Designing a small binder for an Aeromonas YfiR family protein

An exposed strand edge offers backbone hydrogen bonds, but water satisfies those groups already. A binder that displaces the water has to pair with the strand and also fit the greasy and charged side chains around it. That is the problem posed by this site on a YfiR family protein from Aeromonas, where a strand lies between patches of helix and loop.

The target sequence is: MTGAVHAEAPLSQVERRGVAVCDVVLDILAYTRWPRSHDSLRLCVAAPTEYADPLLGLRQLRDGRPMVTQRMGLDEPTLAAECDALYLGVLDDAARLRLATRLAGSAVLTLEENNRECVAGGAFCLQVGDERVSFRVNLDALARSGVKVHPGVLKLGRKGRAP

The starting design, an 83-residue minibinder, is: NSLEEYIRKEYLKMLIEVKEEGKEDVSVSFDPENNIIEYTEAIMGQSPEDEFKFLLSQYKKSGGKNKYILSLLEKLAEYYKEQ

Predicted complex (target, then binder):
Amino acid sequence: MTGAVHAEAPLSQVERRGVAVCDVVLDILAYTRWPRSHDSLRLCVAAPTEYADPLLGLRQLRDGRPMVTQRMGLDEPTLAAECDALYLGVLDDAARLRLATRLAGSAVLTLEENNRECVAGGAFCLQVGDERVSFRVNLDALARSGVKVHPGVLKLGRKGRAP
Amino acid sequence: NSLEEYIRKEYLKMLIEVKEEGKEDVSVSFDPENNIIEYTEAIMGQSPEDEFKFLLSQYKKSGGKNKYILSLLEKLAEYYKEQ
């Protein structure tokens, strides 16, 4: 039997990765607590992205807290004031360091889709592979951010821990 | 620095707890030189049914307004119809 009789997968690889990224981002956000509450959690998406499309229309966190997602310019001077979490696409190290300086202590959680080493910049760096999404946590960046992420995030499994 | 130490201690305690649970489908490693923890057993690549459930949940939570997720749901529904 050849593969000629099998239907192609219904979603492209990029689409499937985007769904998985969205699922993982919601998991991470579920473990995150900010020092100040807003009526709605504000997720901002900046720099060119591959996997952020499913995030852009989110309206609730897993536990039902309201949220909104919007694209923002990376150079917007008001990023720290307008965003509770910042999902980042492609950045070079210089831009990453400048952004980290701007956001230090501002209570903005940073998540990057394209920072394999996770050494400079964001607190969470997604590792998007063919069959799984995992992440690295930069503990120093997380500590400097001003948000708290419960270490229970390290127990996430394939069968969902989200509410 | 003391906040960094506190965060590191809390995360390292959880690492020990994860290792003591002995679950084969959970893997976490720690790089002490850079203070980076990697969690390698994150959720991804689930069955088409699990993808559909997740997308449907998120579509409903958007009040039916997330057009991108709707487009993915339509692709999945067409696939299931062929099965």

Every structure and binding outcome here comes from computation, with no experimental measurement behind it. A script picks the mutations, always in the binder, and each candidate is built on the running best and compared with it.

The first candidate is E17D+F54K+K75D. Binder E17 and K75 form salt bridges with target K155 and E15, while F54 rests on target V19, C22, D23 and L26. Introduce these mutations and what you get is a steep decline in predicted binding. No reliable pose emerges. A charge on a greasy patch, a shortened acid and a charge reversal could each be responsible.

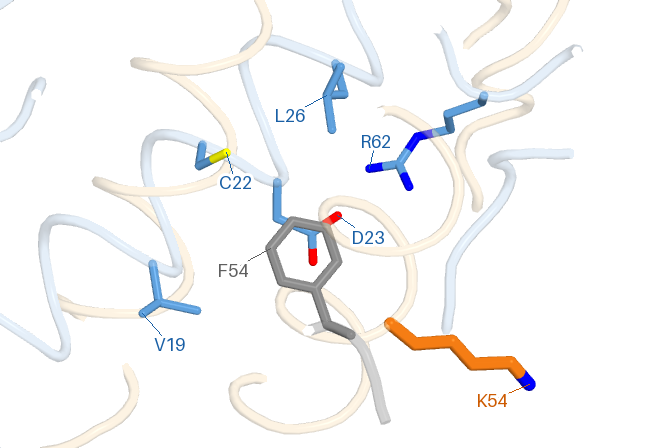
F54K overlaid on the earlier pose near target V19, C22, D23 and L26, with the old side chain gray, the new one orange and target residues blue. Throughout, dashed lines are the polar contacts of just the one model drawn; only those that persist from model to model count as bonds in the text.

E51F replaces a glutamate that pairs with target R16. Following this mutation, the modelled complex shows severely impaired binding. Its arrangement becomes uncertain, perhaps because a bulky neutral ring cannot stand in for the salt bridge.

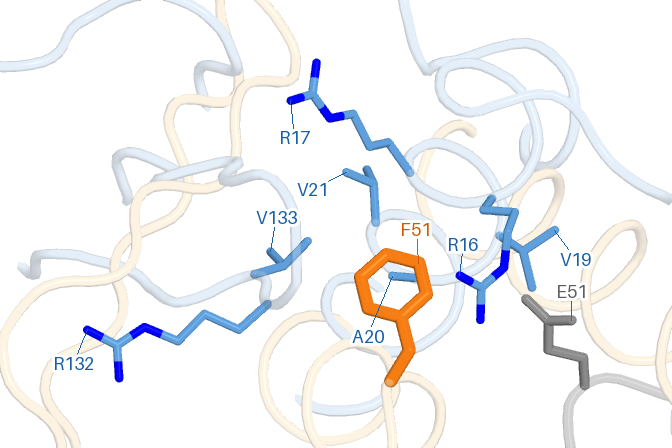
E51F overlaid on the earlier pose near target R16, V19 and A20.

F30E changes a residue in the binder's first strand that only grazes target L139. It seems, from the prediction, that this variant binds far less strongly than the running best. It has no convincing pose. So faint a contact explains little, and the ring may instead support the binder's own fold.

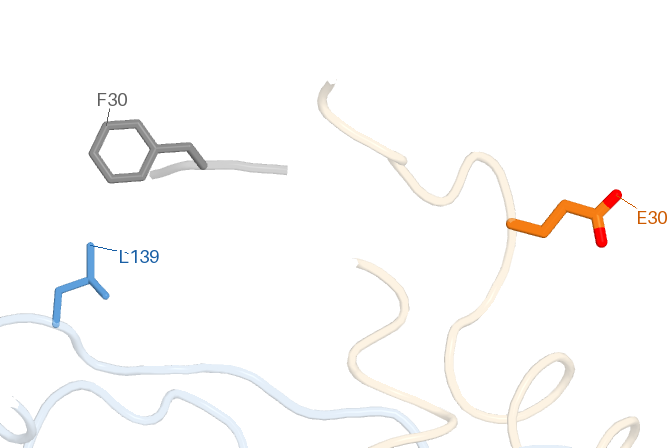
F30E overlaid on the earlier pose near target L139.

E38Q alters the binder's second strand, which pairs with the target's, at a glutamate that forms a salt bridge with target R136. With E38Q, the binder likely ranks far below the running best in predicted binding. The glutamine still touches R136 and hydrogen bonds to it and to target S134. Since the shape hardly changes, the charge appears to be what matters.

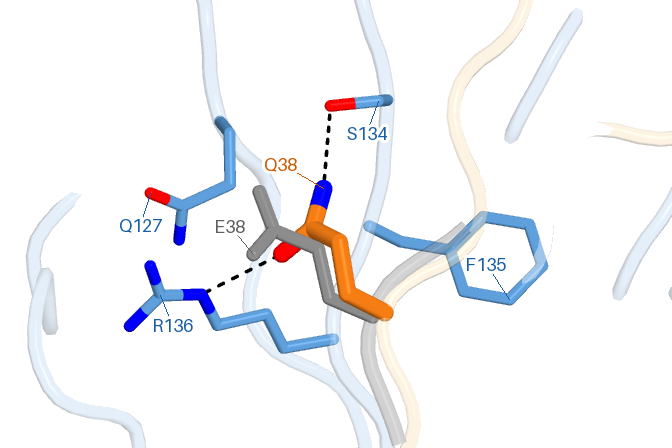
E38Q with target S134 and R136.

Next is V18T+M44I+Q46E. Binder V18 leans on target K155, M44 lies against target A20, E131 and R132, and Q46 brushes target R16 and D23. This mutant is expected to bind much less avidly than the running best. T18 scarcely reaches K155, and neither loop replacement holds a contact. Lost packing may be the cost, though no single mutation can be blamed.

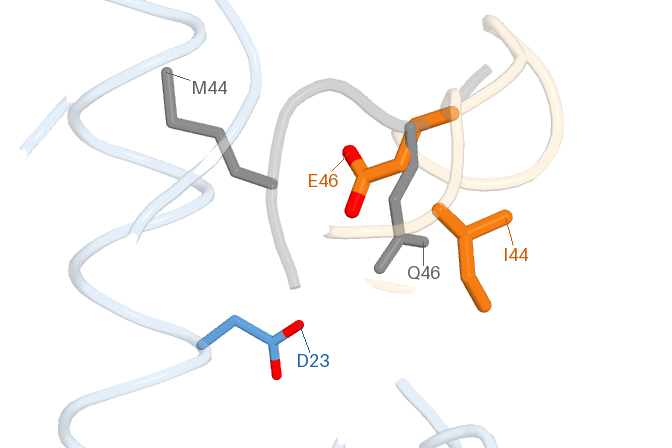
M44I and Q46E near target D23, with the old binder overlaid on the new pose.

I37D+M44S+F54G revisits M44 and F54. It also changes I37, which pairs with the backbone of target V137 and nestles against target L139 and L154. Introduce this set and computed binding falls sharply. The model cannot place the binder with confidence. Putting an acid among leucines while stripping away nonpolar side chains elsewhere plausibly undermines several anchors at once.

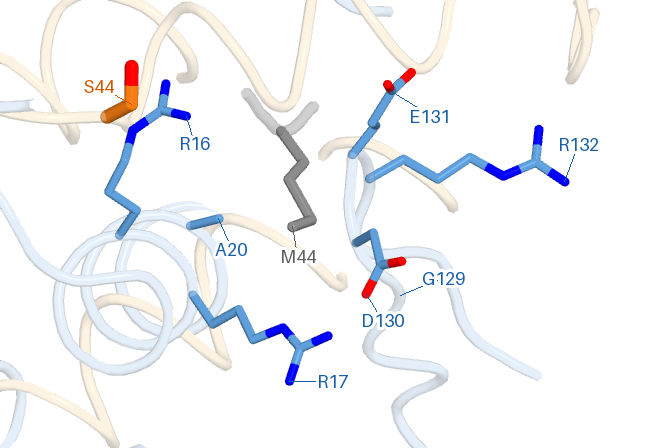
M44S overlaid on the earlier pose near target A20, E131 and R132.

Y11F removes a hydroxyl from the binder's first helix. The tyrosine sits among target L139, L142, P151, V153 and L154 and hydrogen bonds to the backbone of target V149. Following Y11F, the complex shows greatly improved predicted binding, and this becomes the running best. The phenylalanine keeps most of those neighbors and packs against V149. Binder T40 gains a hydrogen bond to target S134, while M44 leaves the surface. The pocket probably prefers a purely nonpolar ring, with the old hydrogen bond failing to repay the burial of a hydroxyl.

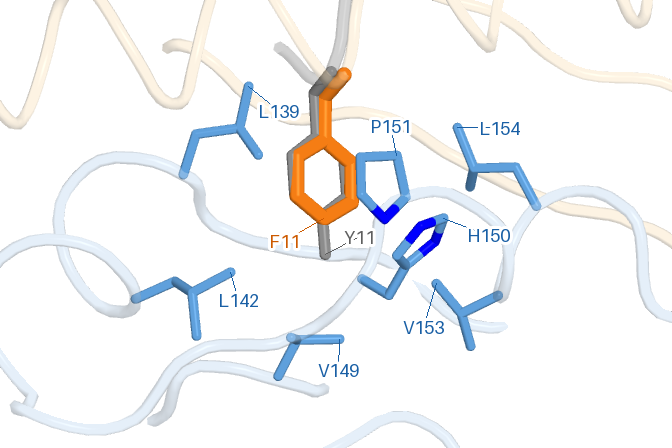
Y11F with target L139, L142, V149, P151 and L154.

Q58R+K65S+N66H works on the binder's second helix and the loop after it. Binder Q58 touches target L58, N66 touches target G57, and K65 has no lasting partner. This variant seems, by computation, to bind more strongly than the running best, so all three mutations join Y11F from here on. R58 lies across target L26 and L58 and hydrogen bonds to the backbone of target Q60 and P163, despite the like charge of target R62 nearby. H66 packs on target P54 and G57 and bonds to their backbone, while S65 just skims target R59. Longer reach to backbone groups may explain the gain, but the credit belongs to the set.

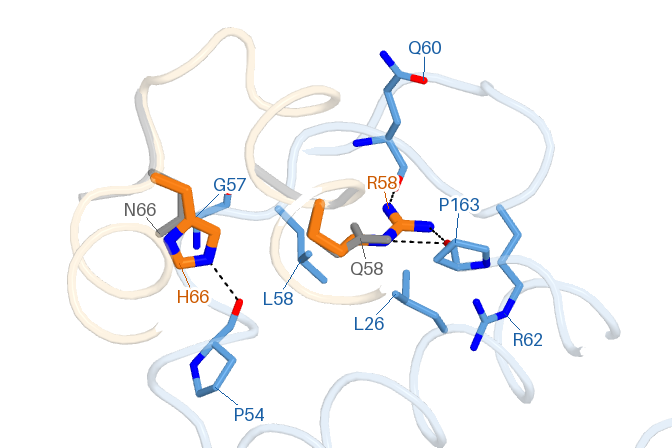
Q58R and N66H with target L26, P54, G57, L58, Q60 and P163.

In K23D+E38S+E41V, binder K23 has no regular contact, E38 holds target R136, and E41 pairs with the backbone of target V133 and touches target G157. With these mutations, the binder's predicted binding ranks well below the running best. The pose shifts and D23 finds a salt bridge with target R158. However, S38 offers R136 only a hydrogen bond, V41 loses the strand pairing, and binder R58 loses contacts. The new charge pair apparently cannot offset all this.

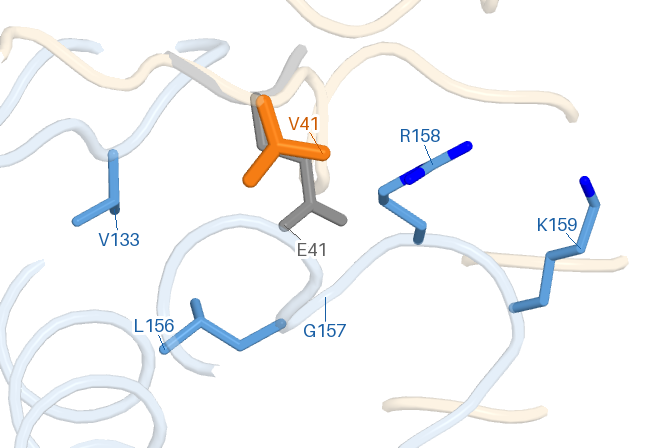
E41V with target V133, L156, G157 and R158.

E38S+Y39F+Q46K again changes the partner of target R136. Binder Y39 pairs with the backbone of target F135 and packs against it and target L154 and L156, while Q46 grazes target R161. The mutant should, by prediction, bind far less avidly than the running best. No dependable pose results. The missing acid at position 38 fits the earlier losses, although the other mutations may contribute.

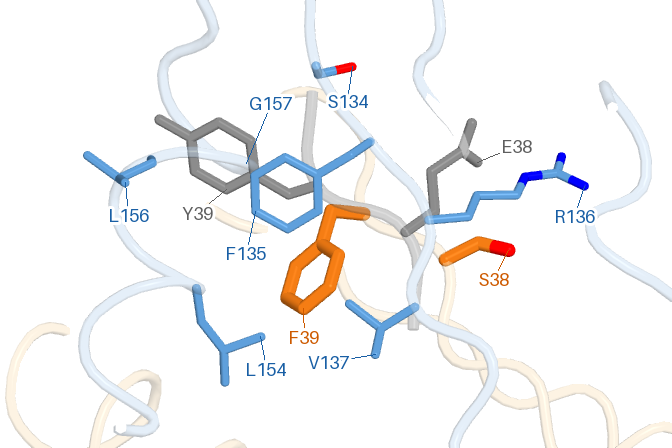
Y39F and E38S with target F135, R136, L154 and L156.

M14A+I36P+H66N touches separate regions. Binder M14 covers target P151, L154 and K155, I36 meets target C118, V119, R136 and N138, and H66 holds target P54 and G57. Introduce the trio and the result is a large drop in modelled binding. The binder's placement is unresolved. Proline suits a paired strand poorly and alanine covers less surface, so there are several possible causes.

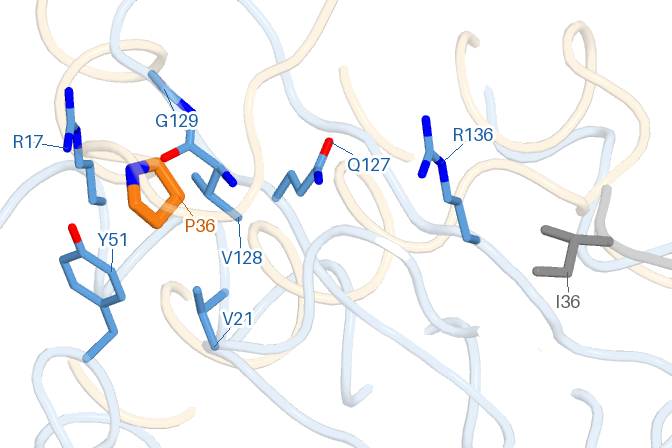
I36P overlaid on the earlier pose near target Q127 and R136.

N35F changes a residue that pairs with the backbone of target L139 and hydrogen bonds to target D140. Following N35F, computed binding is badly impaired. No trustworthy complex forms in the model. A large ring cannot reproduce the amide's hydrogen bonding and may crowd this end of the strand.

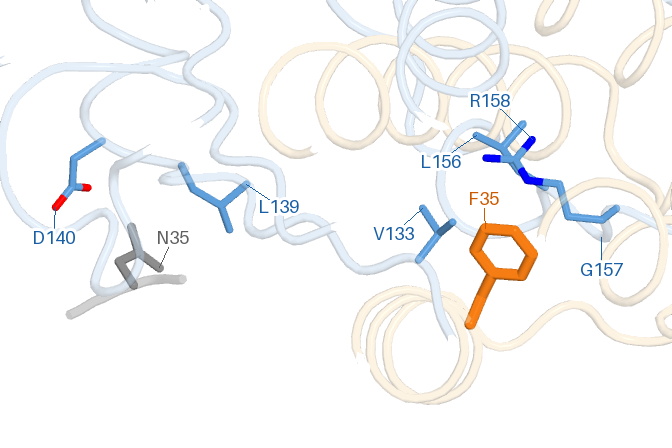
N35F overlaid on the earlier pose near target L139 and D140.

M44P changes a loop residue that by now has no steady hold on the target. The prediction suggests that this variant binds much less strongly than the running best. Proline makes no stable contact either, and binder R58 comes away from target L26 and L58. Local contacts do not explain the loss, though a stiffer loop might reposition the following helix.

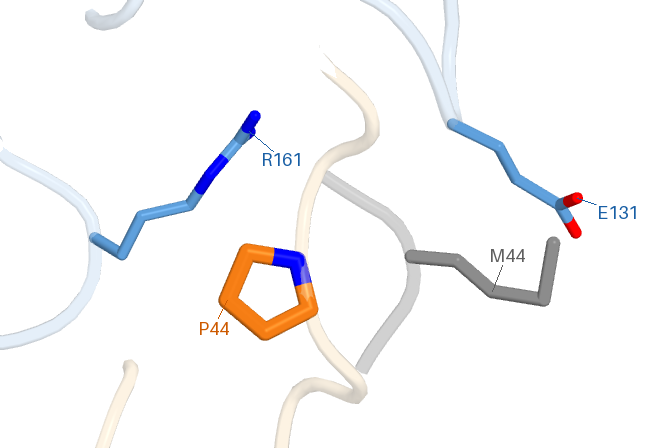
M44P near target E131 and R161.

G45F puts a ring on the neighboring glycine, which also lacks a consistent partner. With G45F, the binder likely ranks alongside the running best in computed binding, and the mutation is not kept. F45 packs against target V19, and binder M44 reaches target D23 and R158. The added packing may be offset by the loss of glycine's backbone freedom.

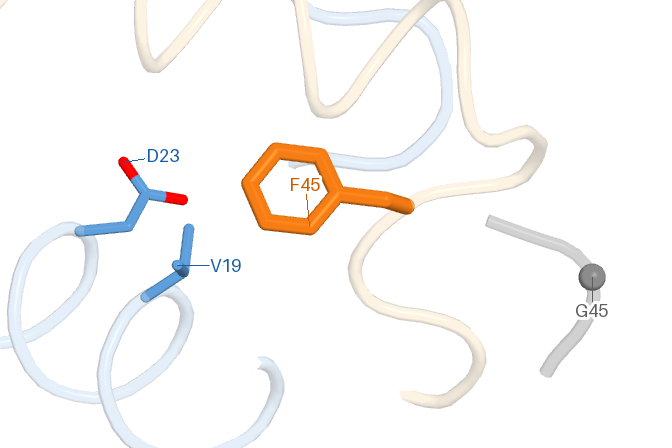
G45F near target V19 and D23, with the old binder overlaid on the new pose.

In I7M+Y39F+I69W, binder I7 rests on target A143, Y39 sits against target F135, L154 and L156, and I69 hardly touches target P54. This mutant is predicted to bind less avidly than the running best. M7 moves to target L142, W69 packs on target C22 and P54, and F39 keeps its strand pairing but loses L156. Binder R58 and H66 also give up contacts, so the added bulk may disturb the existing fit.

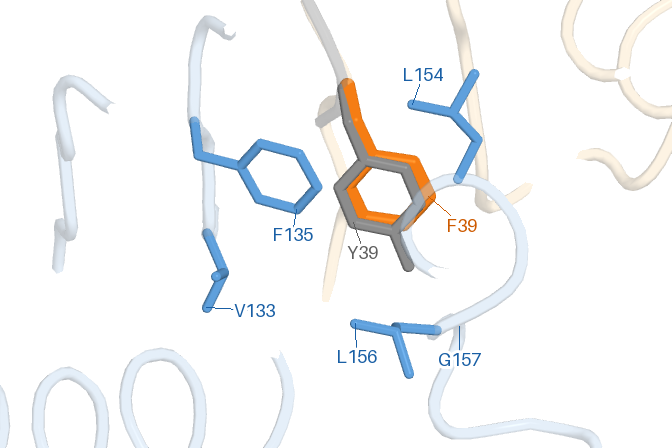
Y39F with target F135, L154 and L156.

T40I replaces a threonine that touches target R132 and hydrogen bonds to target S134. Introduce T40I and what you get is a major decline in expected binding. The pose is no longer well defined. Both residues suit a strand, which points to the lost hydroxyl or the extra bulk.

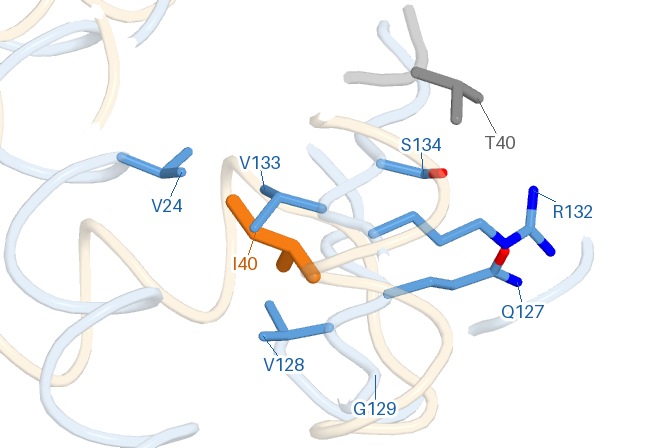
T40I overlaid on the earlier pose near target R132, V133 and S134.

M14E puts an acid where methionine covers target P151, L154 and K155. Following M14E, the complex shows impaired binding in the model. E14 keeps those neighbors, adds target G152 and forms a salt bridge with K155, but binder E21 loses its own bridge to that lysine. The mutation seems merely to swap salt bridges while placing charge on a largely nonpolar patch.

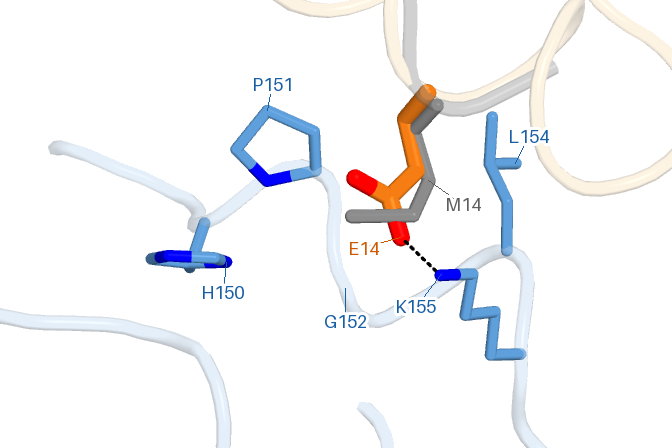
M14E with target P151, G152, L154 and K155.

Y39F alone removes the hydroxyl from the ring lying against target F135, L154 and L156. This variant appears, in the prediction, to bind far less strongly than the running best. It yields no credible pose. Y39 hydrogen bonded to the backbone of target L156 and G157 in the starting design, hinting at a role for the hydroxyl, but those bonds are not seen in the running best. The contacts also leave unexplained why the loss is milder alongside I7M and I69W.

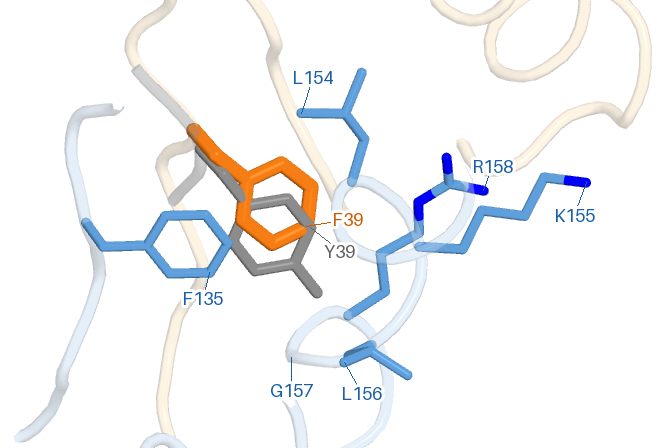
Y39F with target F135, L154, L156 and G157.

The best design overall carries Y11F+Q58R+K65S+N66H. It has a confidently modelled interface and is predicted to bind far better than the start.

Its sequence is: NSLEEYIRKEFLKMLIEVKEEGKEDVSVSFDPENNIIEYTEAIMGQSPEDEFKFLLSRYKKSGGSHKYILSLLEKLAEYYKEQ

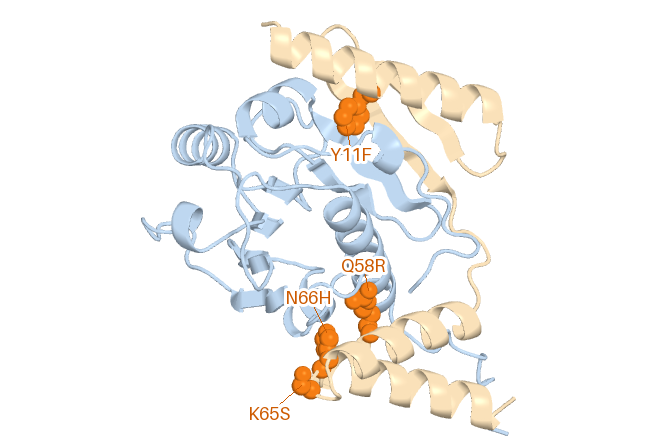
The whole final complex, with the target pale blue, the binder pale orange and side chains that differ from the start as orange spheres.

The predictions favor a binder strand that pairs with the target from E131 to L139. Along the binder strand, they favor a small amide at 35, an acid at 38 facing target R136, tyrosine at 39 and threonine at 40 beside target S134. The nonpolar I36 and I37 also look worth keeping, though they were only changed in combinations.

On one flank, the target's pocket around L139, L142 and L154 is best served by phenylalanine at binder position 11, with methionine at 14 beside it. On the other, the best design keeps an acid at 51, lays F54 over target V19 and L26, and uses R58 and H66, introduced together with S65, to reach target backbone groups.

The predictions argue against charge at the nonpolar positions, including the mostly uninvolved F30, against proline at loop position 44, and against trading the binder's polar partners for greasy bulk. An extra contact is no guarantee of a gain, and each hydroxyl needs judging in its own setting: removing it is favored at binder position 11 and disfavored at 39.